Scientist: The target is the preprotein translocase subunit SecB from Gammaproteobacteria.

Target sequence: MPTDLEKALSALTVHEIRLRRANIQLVDELEPVELKNQSMEVQGLRRIGKIKEISLKEGEEDWWEYNFFYTAGVRLVDKEKAGEPAVEIQATFNALYRSREKLESGPLKSFSDEHVGYHVWPYWREYVQSTCMRMGVAPIRIPLYRVSGKGD

Starting minibinder: SQLERDARRIVRRYEDDPNVDVRARRRGNEWEVVIIIRRGGREIIIRIKLFNLDGRDDDDEPVIPIPRGRPRPANGNDPDDFWIEYELEDDR

Predicted structure:
Amino acid sequence: MPTDLEKALSALTVHEIRLRRANIQLVDELEPVELKNQSMEVQGLRRIGKIKEISLKEGEEDWWEYNFFYTAGVRLVDKEKAGEPAVEIQATFNALYRSREKLESGPLKSFSDEHVGYHVWPYWREYVQSTCMRMGVAPIRIPLYRVSGKGD
Amino acid sequence: SQLERDARRIVRRYEDDPNVDVRARRRGNEWEVVIIIRRGGREIIIRIKLFNLDGRDDDDEPVIPIPRGRPRPANGNDPDDFWIEYELEDDR
Repeated sequence: MPTDLEKALSALTVHEIRLRRANIQLVDELEPVELKNQSMEVQGLRRIGKIKEISLKEGEEDWWEYNFFYTAGVRLVDKEKAGEPAVEIQATFNALYRSREKLESGPLKSFSDEHVGYHVWPYWREYVQSTCMRMGVAPIRIPLYRVSGKGD
Repeated sequence: SQLERDARRIVRRYEDDPNVDVRARRRGNEWEVVIIIRRGGREIIIRIKLFNLDGRDDDDEPVIPIPRGRPRPANGNDPDDFWIEYELEDDR
């Protein structure tokens, strides 16, 4: 019998990764040049939000679309101060997939855990890079995607 | 709940169209919107299911939280892990 992940992989085809919304801040009391002289901790966020399953039936035709809301964030926090972050970039992406069949929660969760973040990550890394340039902030290095618990 | 607000927003989008039957229904921790469009003798049924994979039921909790979690050190000794993921203390 196919695993939950195998069911999702056989059915889903990536359609599009789109930016849904973003939140960007450099605190008013700092200029980018000041960040060069401060010891900063880089903190990240990644989170699966809601899923939209869209199915359409017209006559004998059925198809499904799955839209995963994926949020990634990064912030710089002064190691000497546990207060507000100096820089924060947060973005929610829509990871849209078309499916040949309806998928249940098990397959969708496995696919989300193993693949959705991986598919979004290049777009997230690029967004942070370009956004830092627009802000005049040194590029924040986003690590390569790692799947927690993969293979275990 | 955000899922309910999303579902109600979809219903409002169609409720004034005489060619469309639309309704929203809560099913456990999920919301479903069914849209039936009838034109020219044809019928199109669109089902939109809204859900969270962790099974959260946000009917009892306030709006989507602003991220302000406590920093969680990933692994201070791992050279590939030079950032600390933070989590929300209260997802509500």

Every structure and binding effect we discuss is computed rather than measured.

Would the binder replacement F82Y be expected to raise or lower binding?

Colleague: Neither; predicted binding stays about the same. F82 only grazes target V42, and tyrosine finds no lasting partner for its added hydroxyl. The starting design remains the template, meaning the best design so far.

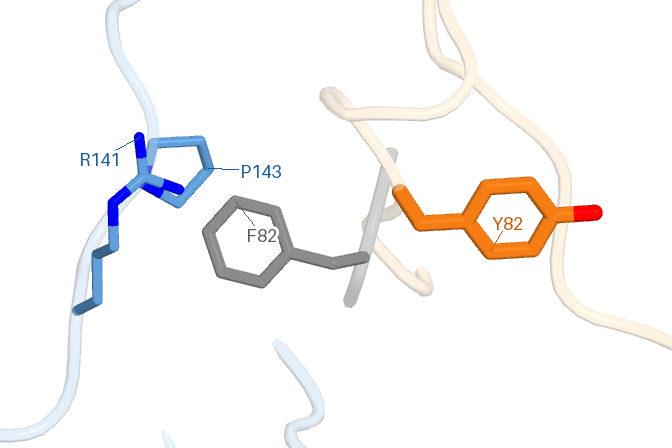
F82Y with target R141 and P143, showing the old side chain in gray, the new in orange and target residues in blue. Throughout, dashed lines are the polar contacts of just the one model drawn; the description keeps to bonds found in a majority of the models.

Scientist: Does I44Y/L50I/F51L/R68I compromise predicted binding relative to the template?

Colleague: Yes, predicted binding drops, and no reliable pose emerges. In the template, I44 rests against target L56 and E58, L50 against target K52, and F51 against target I51 and L108. Reshaping that strand may spoil its fit, but no single replacement can be blamed.

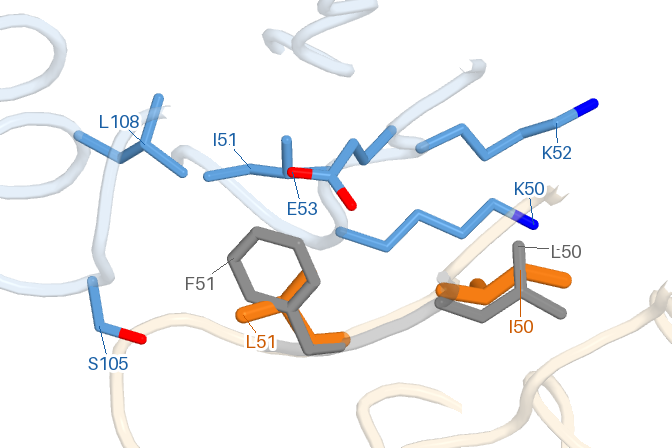
F51L and L50I with target I51, K52 and L108.

Scientist: Is I64W predicted to strengthen or weaken binding?

Colleague: Predicted to strengthen it, so this becomes the template. The loop isoleucine has no stable contact, whereas tryptophan lies across target strand residues Q43, G44, L45, G73, V74, R75 and E88. Its broad ring probably suits a surface where glycines leave room. The pose also shifts, bringing binder D80 into a salt bridge with target K36.

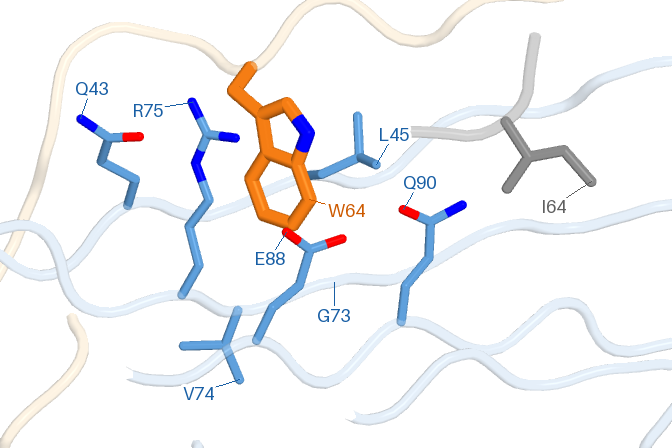
I64W with target Q43, L45, R75 and E88, the old binder overlaid on the new pose.

Scientist: Quick check on I48F/P79F/I84S/D91L: gain, loss, or wash?

Colleague: A predicted loss. Binder strand residue I84 nestles against target L76 and I140 and makes backbone hydrogen bonds to target P139 and R141. Small, polar serine keeps none of this, and the pose moves. That may outweigh the new packing by binder F79 and L91.

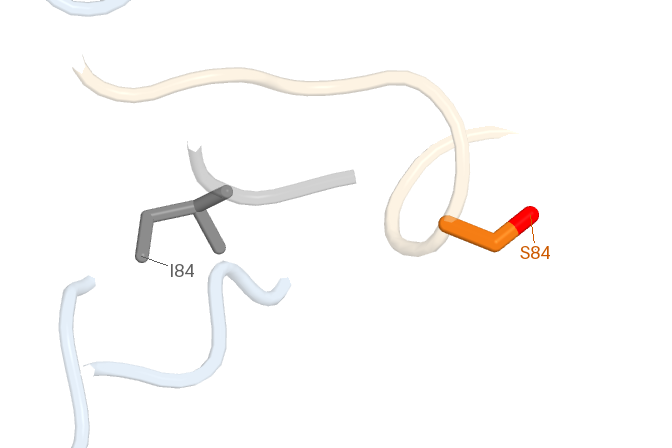
I84S, with the old binder overlaid on the new pose and no target residue near enough to draw.

Scientist: Would K49A/P65D/P67L/F82Y be expected to raise or lower binding?

Colleague: Raise it, most likely, and all four carry forward. Loop residues D65 and L67 gain backbone hydrogen bonds to target G44 and V42, respectively. Proline lacks an amide hydrogen and restricts the backbone, so removing it plausibly helps this pairing. Y82 hydrogen-bonds to the target backbone at L35 and K36, while A49 removes a positive charge near target K102. Their separate contributions are unresolved.

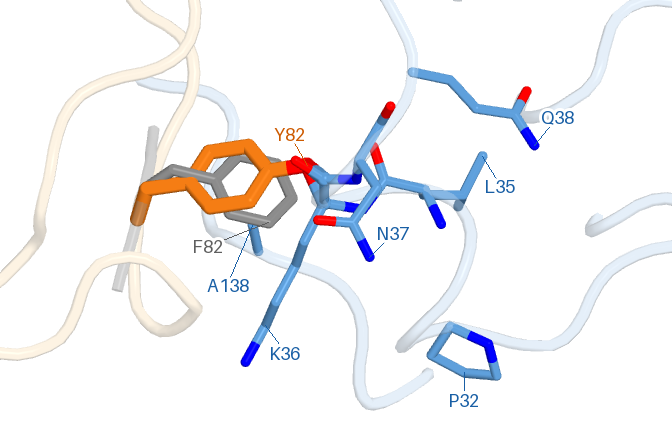
F82Y with target L35, K36 and A138.

Scientist: Does P62L/V63Q/I66K/W83R compromise modelled binding?

Colleague: No, it roughly matches the template in the predictions, so the template stays. L62 still meets target L45, and K66 target E41. R83 preserves the packing against target P139 and R141 despite the like charge, suggesting that position can do without a ring.

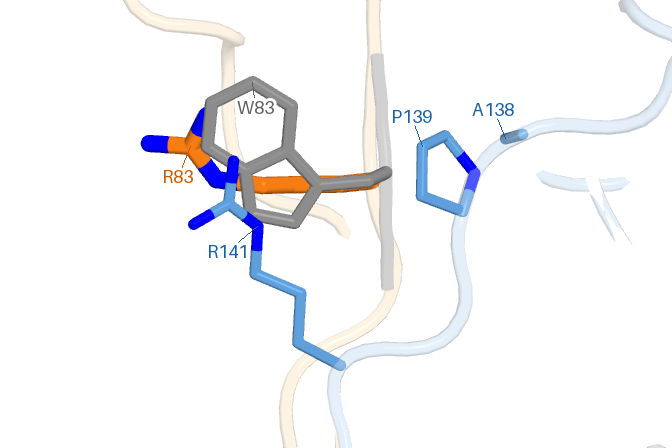
W83R with target A138, P139 and R141.

Scientist: Is R42W/L67D/G69P/E87D predicted to strengthen or weaken binding?

Colleague: Predicted to weaken it greatly. W42 gives up the salt bridge to target E58. D67 keeps its backbone bond to target V42 but loses leucine's packing against target Q43 and G44, perhaps because a short, charged side chain covers that surface poorly. P69 could also strain its binder strand.

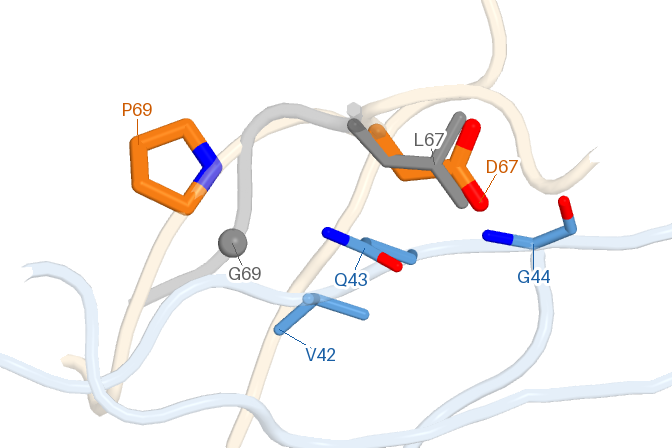
L67D and G69P with target V42, Q43 and G44.

Scientist: D54P/W64L/I66Y/E87Q: gain, loss, or wash?

Colleague: A large predicted loss, without a trustworthy pose. Proline cannot reproduce D54's salt bridge to target K109, and leucine offers less surface than W64. Both are plausible causes, judging only from the template's contacts.

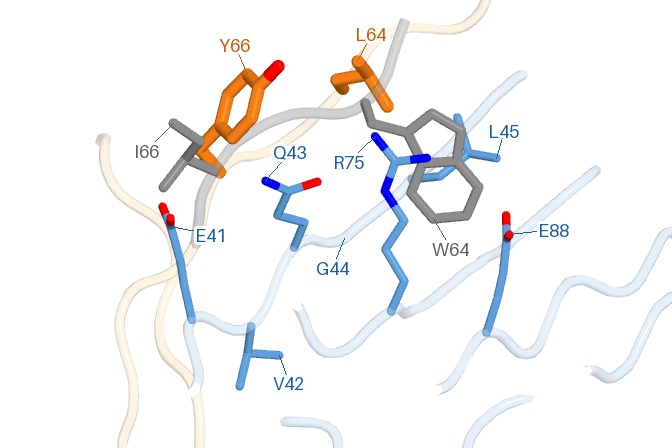
W64L and I66Y with target E41, Q43, L45 and R75.

Scientist: Would I46Y/N52T/P62R/D81M be expected to raise or lower binding?

Colleague: Lower it, most likely. R62 loses proline's contact with target L45, which may prefer a nonpolar neighbour. Y46 still lies against target L56 and the other two change little, so the contacts offer only a partial explanation.

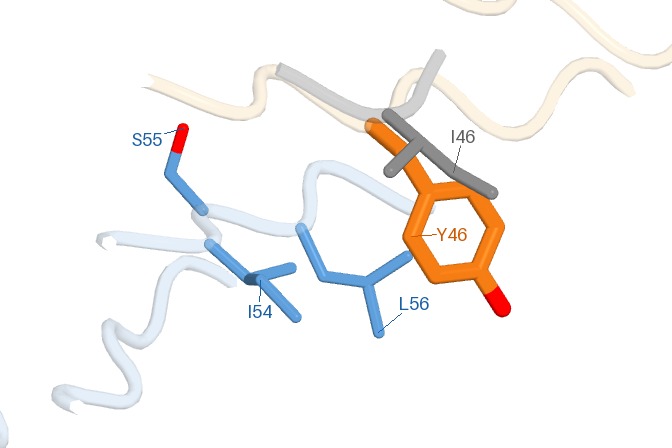
I46Y with target I54, S55 and L56.

Scientist: Does W64I/D65P/L67P/Y82F compromise computed binding?

Colleague: Yes, severely, according to the prediction. With these starting residues restored, the pose shifts and I64 merely brushes target E88. The hydrogen bonds to target G44, V42, L35 and K36 disappear, supporting the value of these positions as a group.

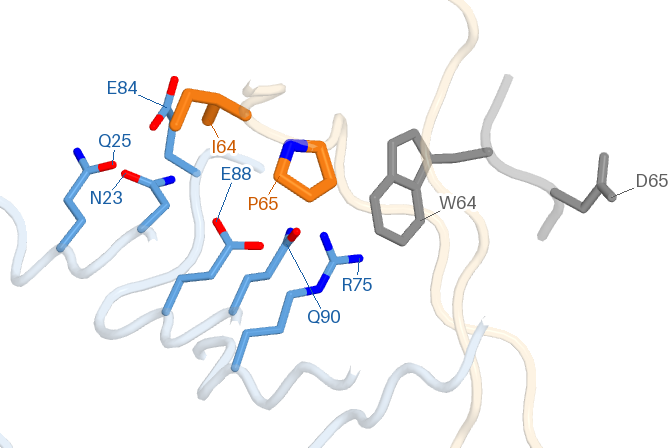
W64I and D65P with target R75, E88 and Q90, the old binder overlaid on the new pose.

Scientist: Is E43D predicted to strengthen or weaken binding?

Colleague: Neither; predicted binding stays about the same, and we keep the template. Either acid only skims target K57. Neighbouring binder R42 loses its salt bridge to target E58, which suggests that bridge is dispensable.

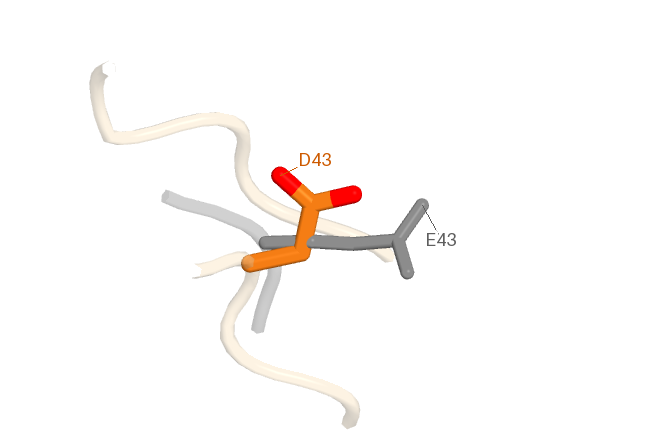
E43D, with no target residue close enough to show.

Scientist: Quick check on Q2E/D16N/P62L/L88W: gain, loss, or wash?

Colleague: A predicted gain, making this the template. In the binder's first helix, E2 forms a salt bridge with target K50, where glutamine has no lasting contact. W88 retains leucine's contact with target W121 and extends over target G44, L45 and R46. L62 stays against target L45, and N16 has no steady partner. Charge pairing and broader packing may both help, though neither is isolated.

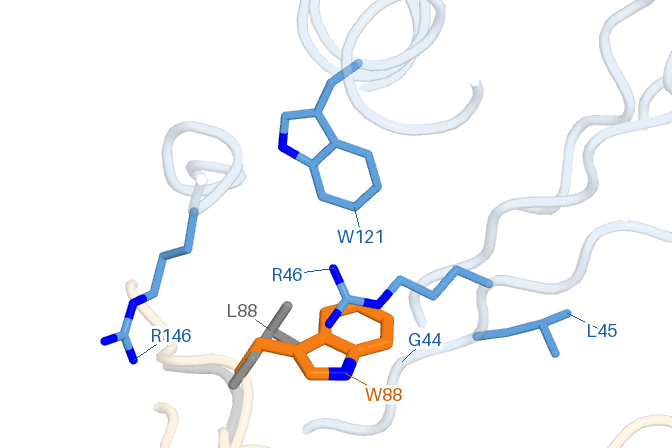
L88W with target G44, L45, R46 and W121.

Scientist: Would N52R/L67P/Y82F/W88L be expected to raise or lower binding?

Colleague: Lower it, most likely. P67 forfeits the backbone bond to target V42, and L88 no longer reaches target G44 through R46. F82 still sits against target K36 and A138, so the loop replacements look the likelier causes.

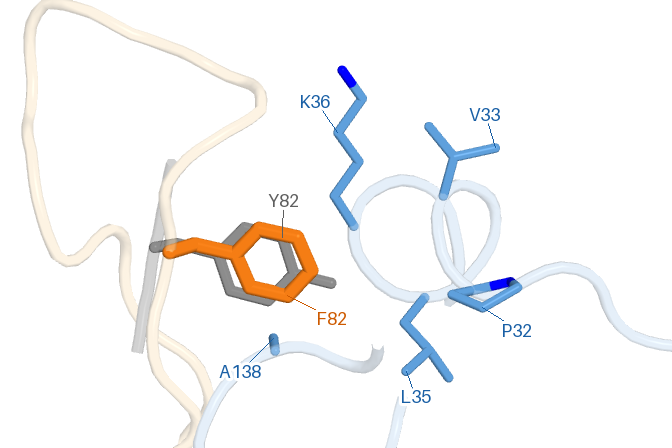
Y82F with target L35, K36 and A138.

Scientist: Does D6Q/A49K/F51Y/L53V compromise predicted binding?

Colleague: Yes, modelled binding falls sharply. Q6 loses the salt bridges to target K50 and K52, and K49 returns a positive charge beside target K102. Both the more polar Y51 and the shorter V53 lose contact with target helix residue L108. Charge matching and hydrophobic fit seem to suffer together.

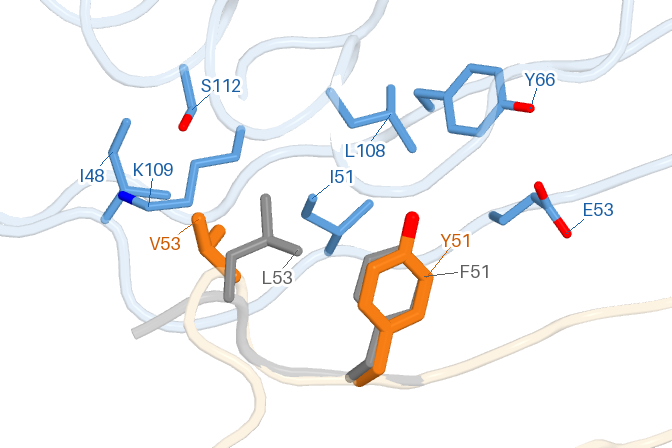
L53V and F51Y with target I48, I51, L108 and K109.

Scientist: Is D65T/Y82F/W83Y/W88V predicted to strengthen or weaken binding?

Colleague: Neither; the prediction is about level, and the template stands. T65 keeps the backbone bond to target G44, while F82 and Y83 keep their predecessors' packing. V88 trades tryptophan's contacts for target P143, so a large ring there appears optional, at least in this combination.

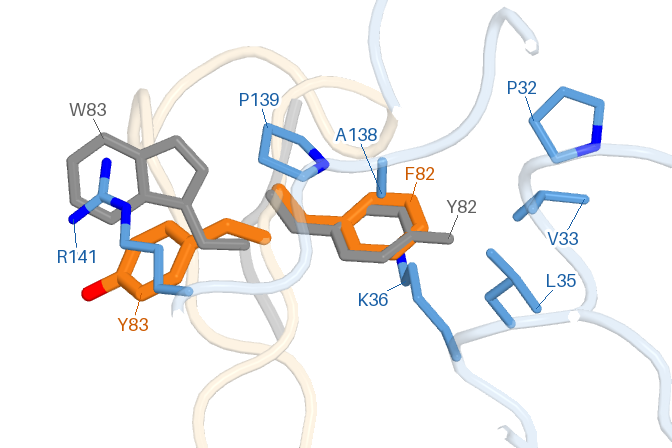
Y82F and W83Y with target K36, A138, P139 and R141.

Scientist: I46L/L50A/L53K/D57F: gain, loss, or wash?

Colleague: A heavy predicted loss, with the pose too uncertain to read. The template's L53 sits among target I51, L108 and K109, a greasy site with a positive edge that probably disfavors lysine. A50 also removes most of the side chain that lies against target K52.

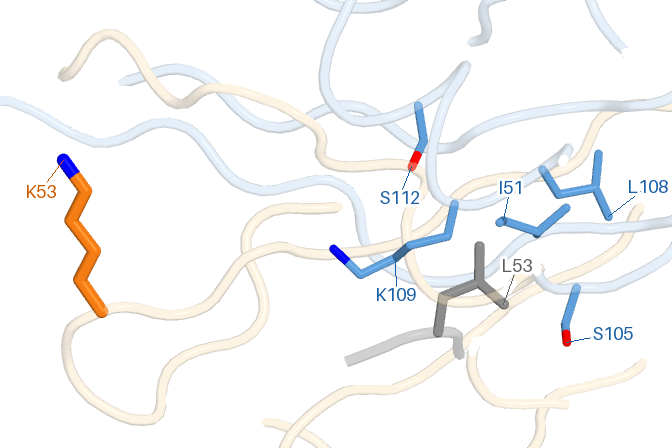
L53K with target I51, L108 and K109, the variant overlaid on the template's pose.

Scientist: Would D6I/L50I/D54P/D57E be expected to raise or lower binding?

Colleague: Lower it considerably, most likely. I6 cannot form aspartate's salt bridges to target K50 and K52, and P54 loses the one to target R47, as does binder D58. I50 still touches target K52, so I suspect the lost charge pairing, although proline may also distort the loop.

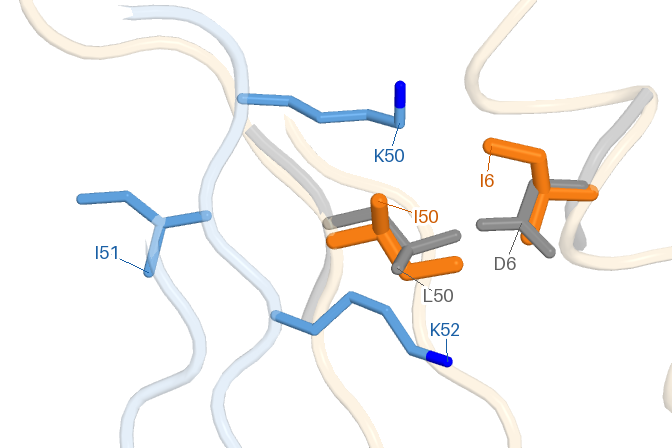
L50I and D6I with target K50, I51 and K52.

Scientist: Does W64I/L67P/Y82F/W83Y compromise modelled binding?

Colleague: Yes, predicted binding is far weaker. I64 only grazes the patch tryptophan covers, and P67 again loses the backbone bond to target V42. F82 and Y83 hold their contacts and are tolerated in another variant, which points toward positions 64 and 67.

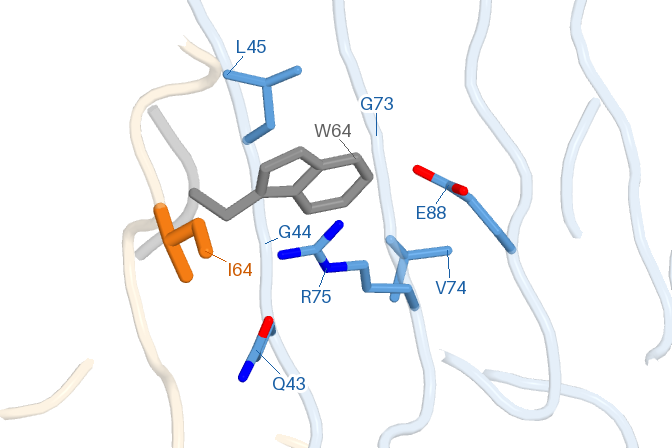
W64I with target Q43, G44, L45, R75 and E88.

Scientist: Which design is best overall?

Colleague: The template carrying Q2E/D16N/K49A/P62L/I64W/P65D/P67L/F82Y/L88W. It is predicted to bind far better than the start, with a confidently modelled interface.

Final sequence: SELERDARRIVRRYENDPNVDVRARRRGNEWEVVIIIRRGGREIIIRIALFNLDGRDDDDELVWDILRGRPRPANGNDPDDYWIEYEWEDDR

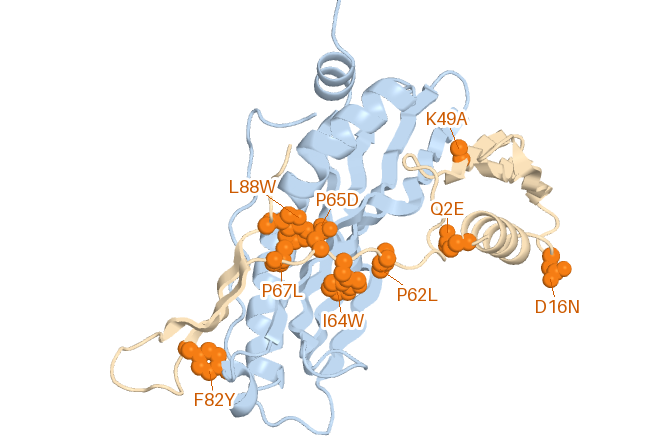
The final complex, with the target pale blue, the binder pale orange and side chains that differ from the start as orange spheres.

Scientist: What does this target want from a binder?

Colleague: The predictions favor tryptophan at binder position 64, covering the target patch around G44 and G73; of the replacements tried alone, it is the only one that improves the design. Nearby, they favor backbone pairing through aspartate or threonine at 65 and leucine at 67.

Binder residues 45 to 51 pair with the target strand from I51 to K57, with hydrophobic F51 and L53 against target I51 and L108. Hydrophobic I84 anchors another binder strand at target L76 and I140. Acids at binder positions 2, 6, 54 and 58 complement target R47, K50 and K52. Binder position 82 accepts phenylalanine or tyrosine, and 83 and 88 tolerate some variety.

The warnings come from combined replacements, so they are less certain. The predictions favor avoiding proline at binder positions 54, 65 and 67, charged side chains at 53 and 67, a small polar residue at 84, lysine at 49, and loss of the acid at 6.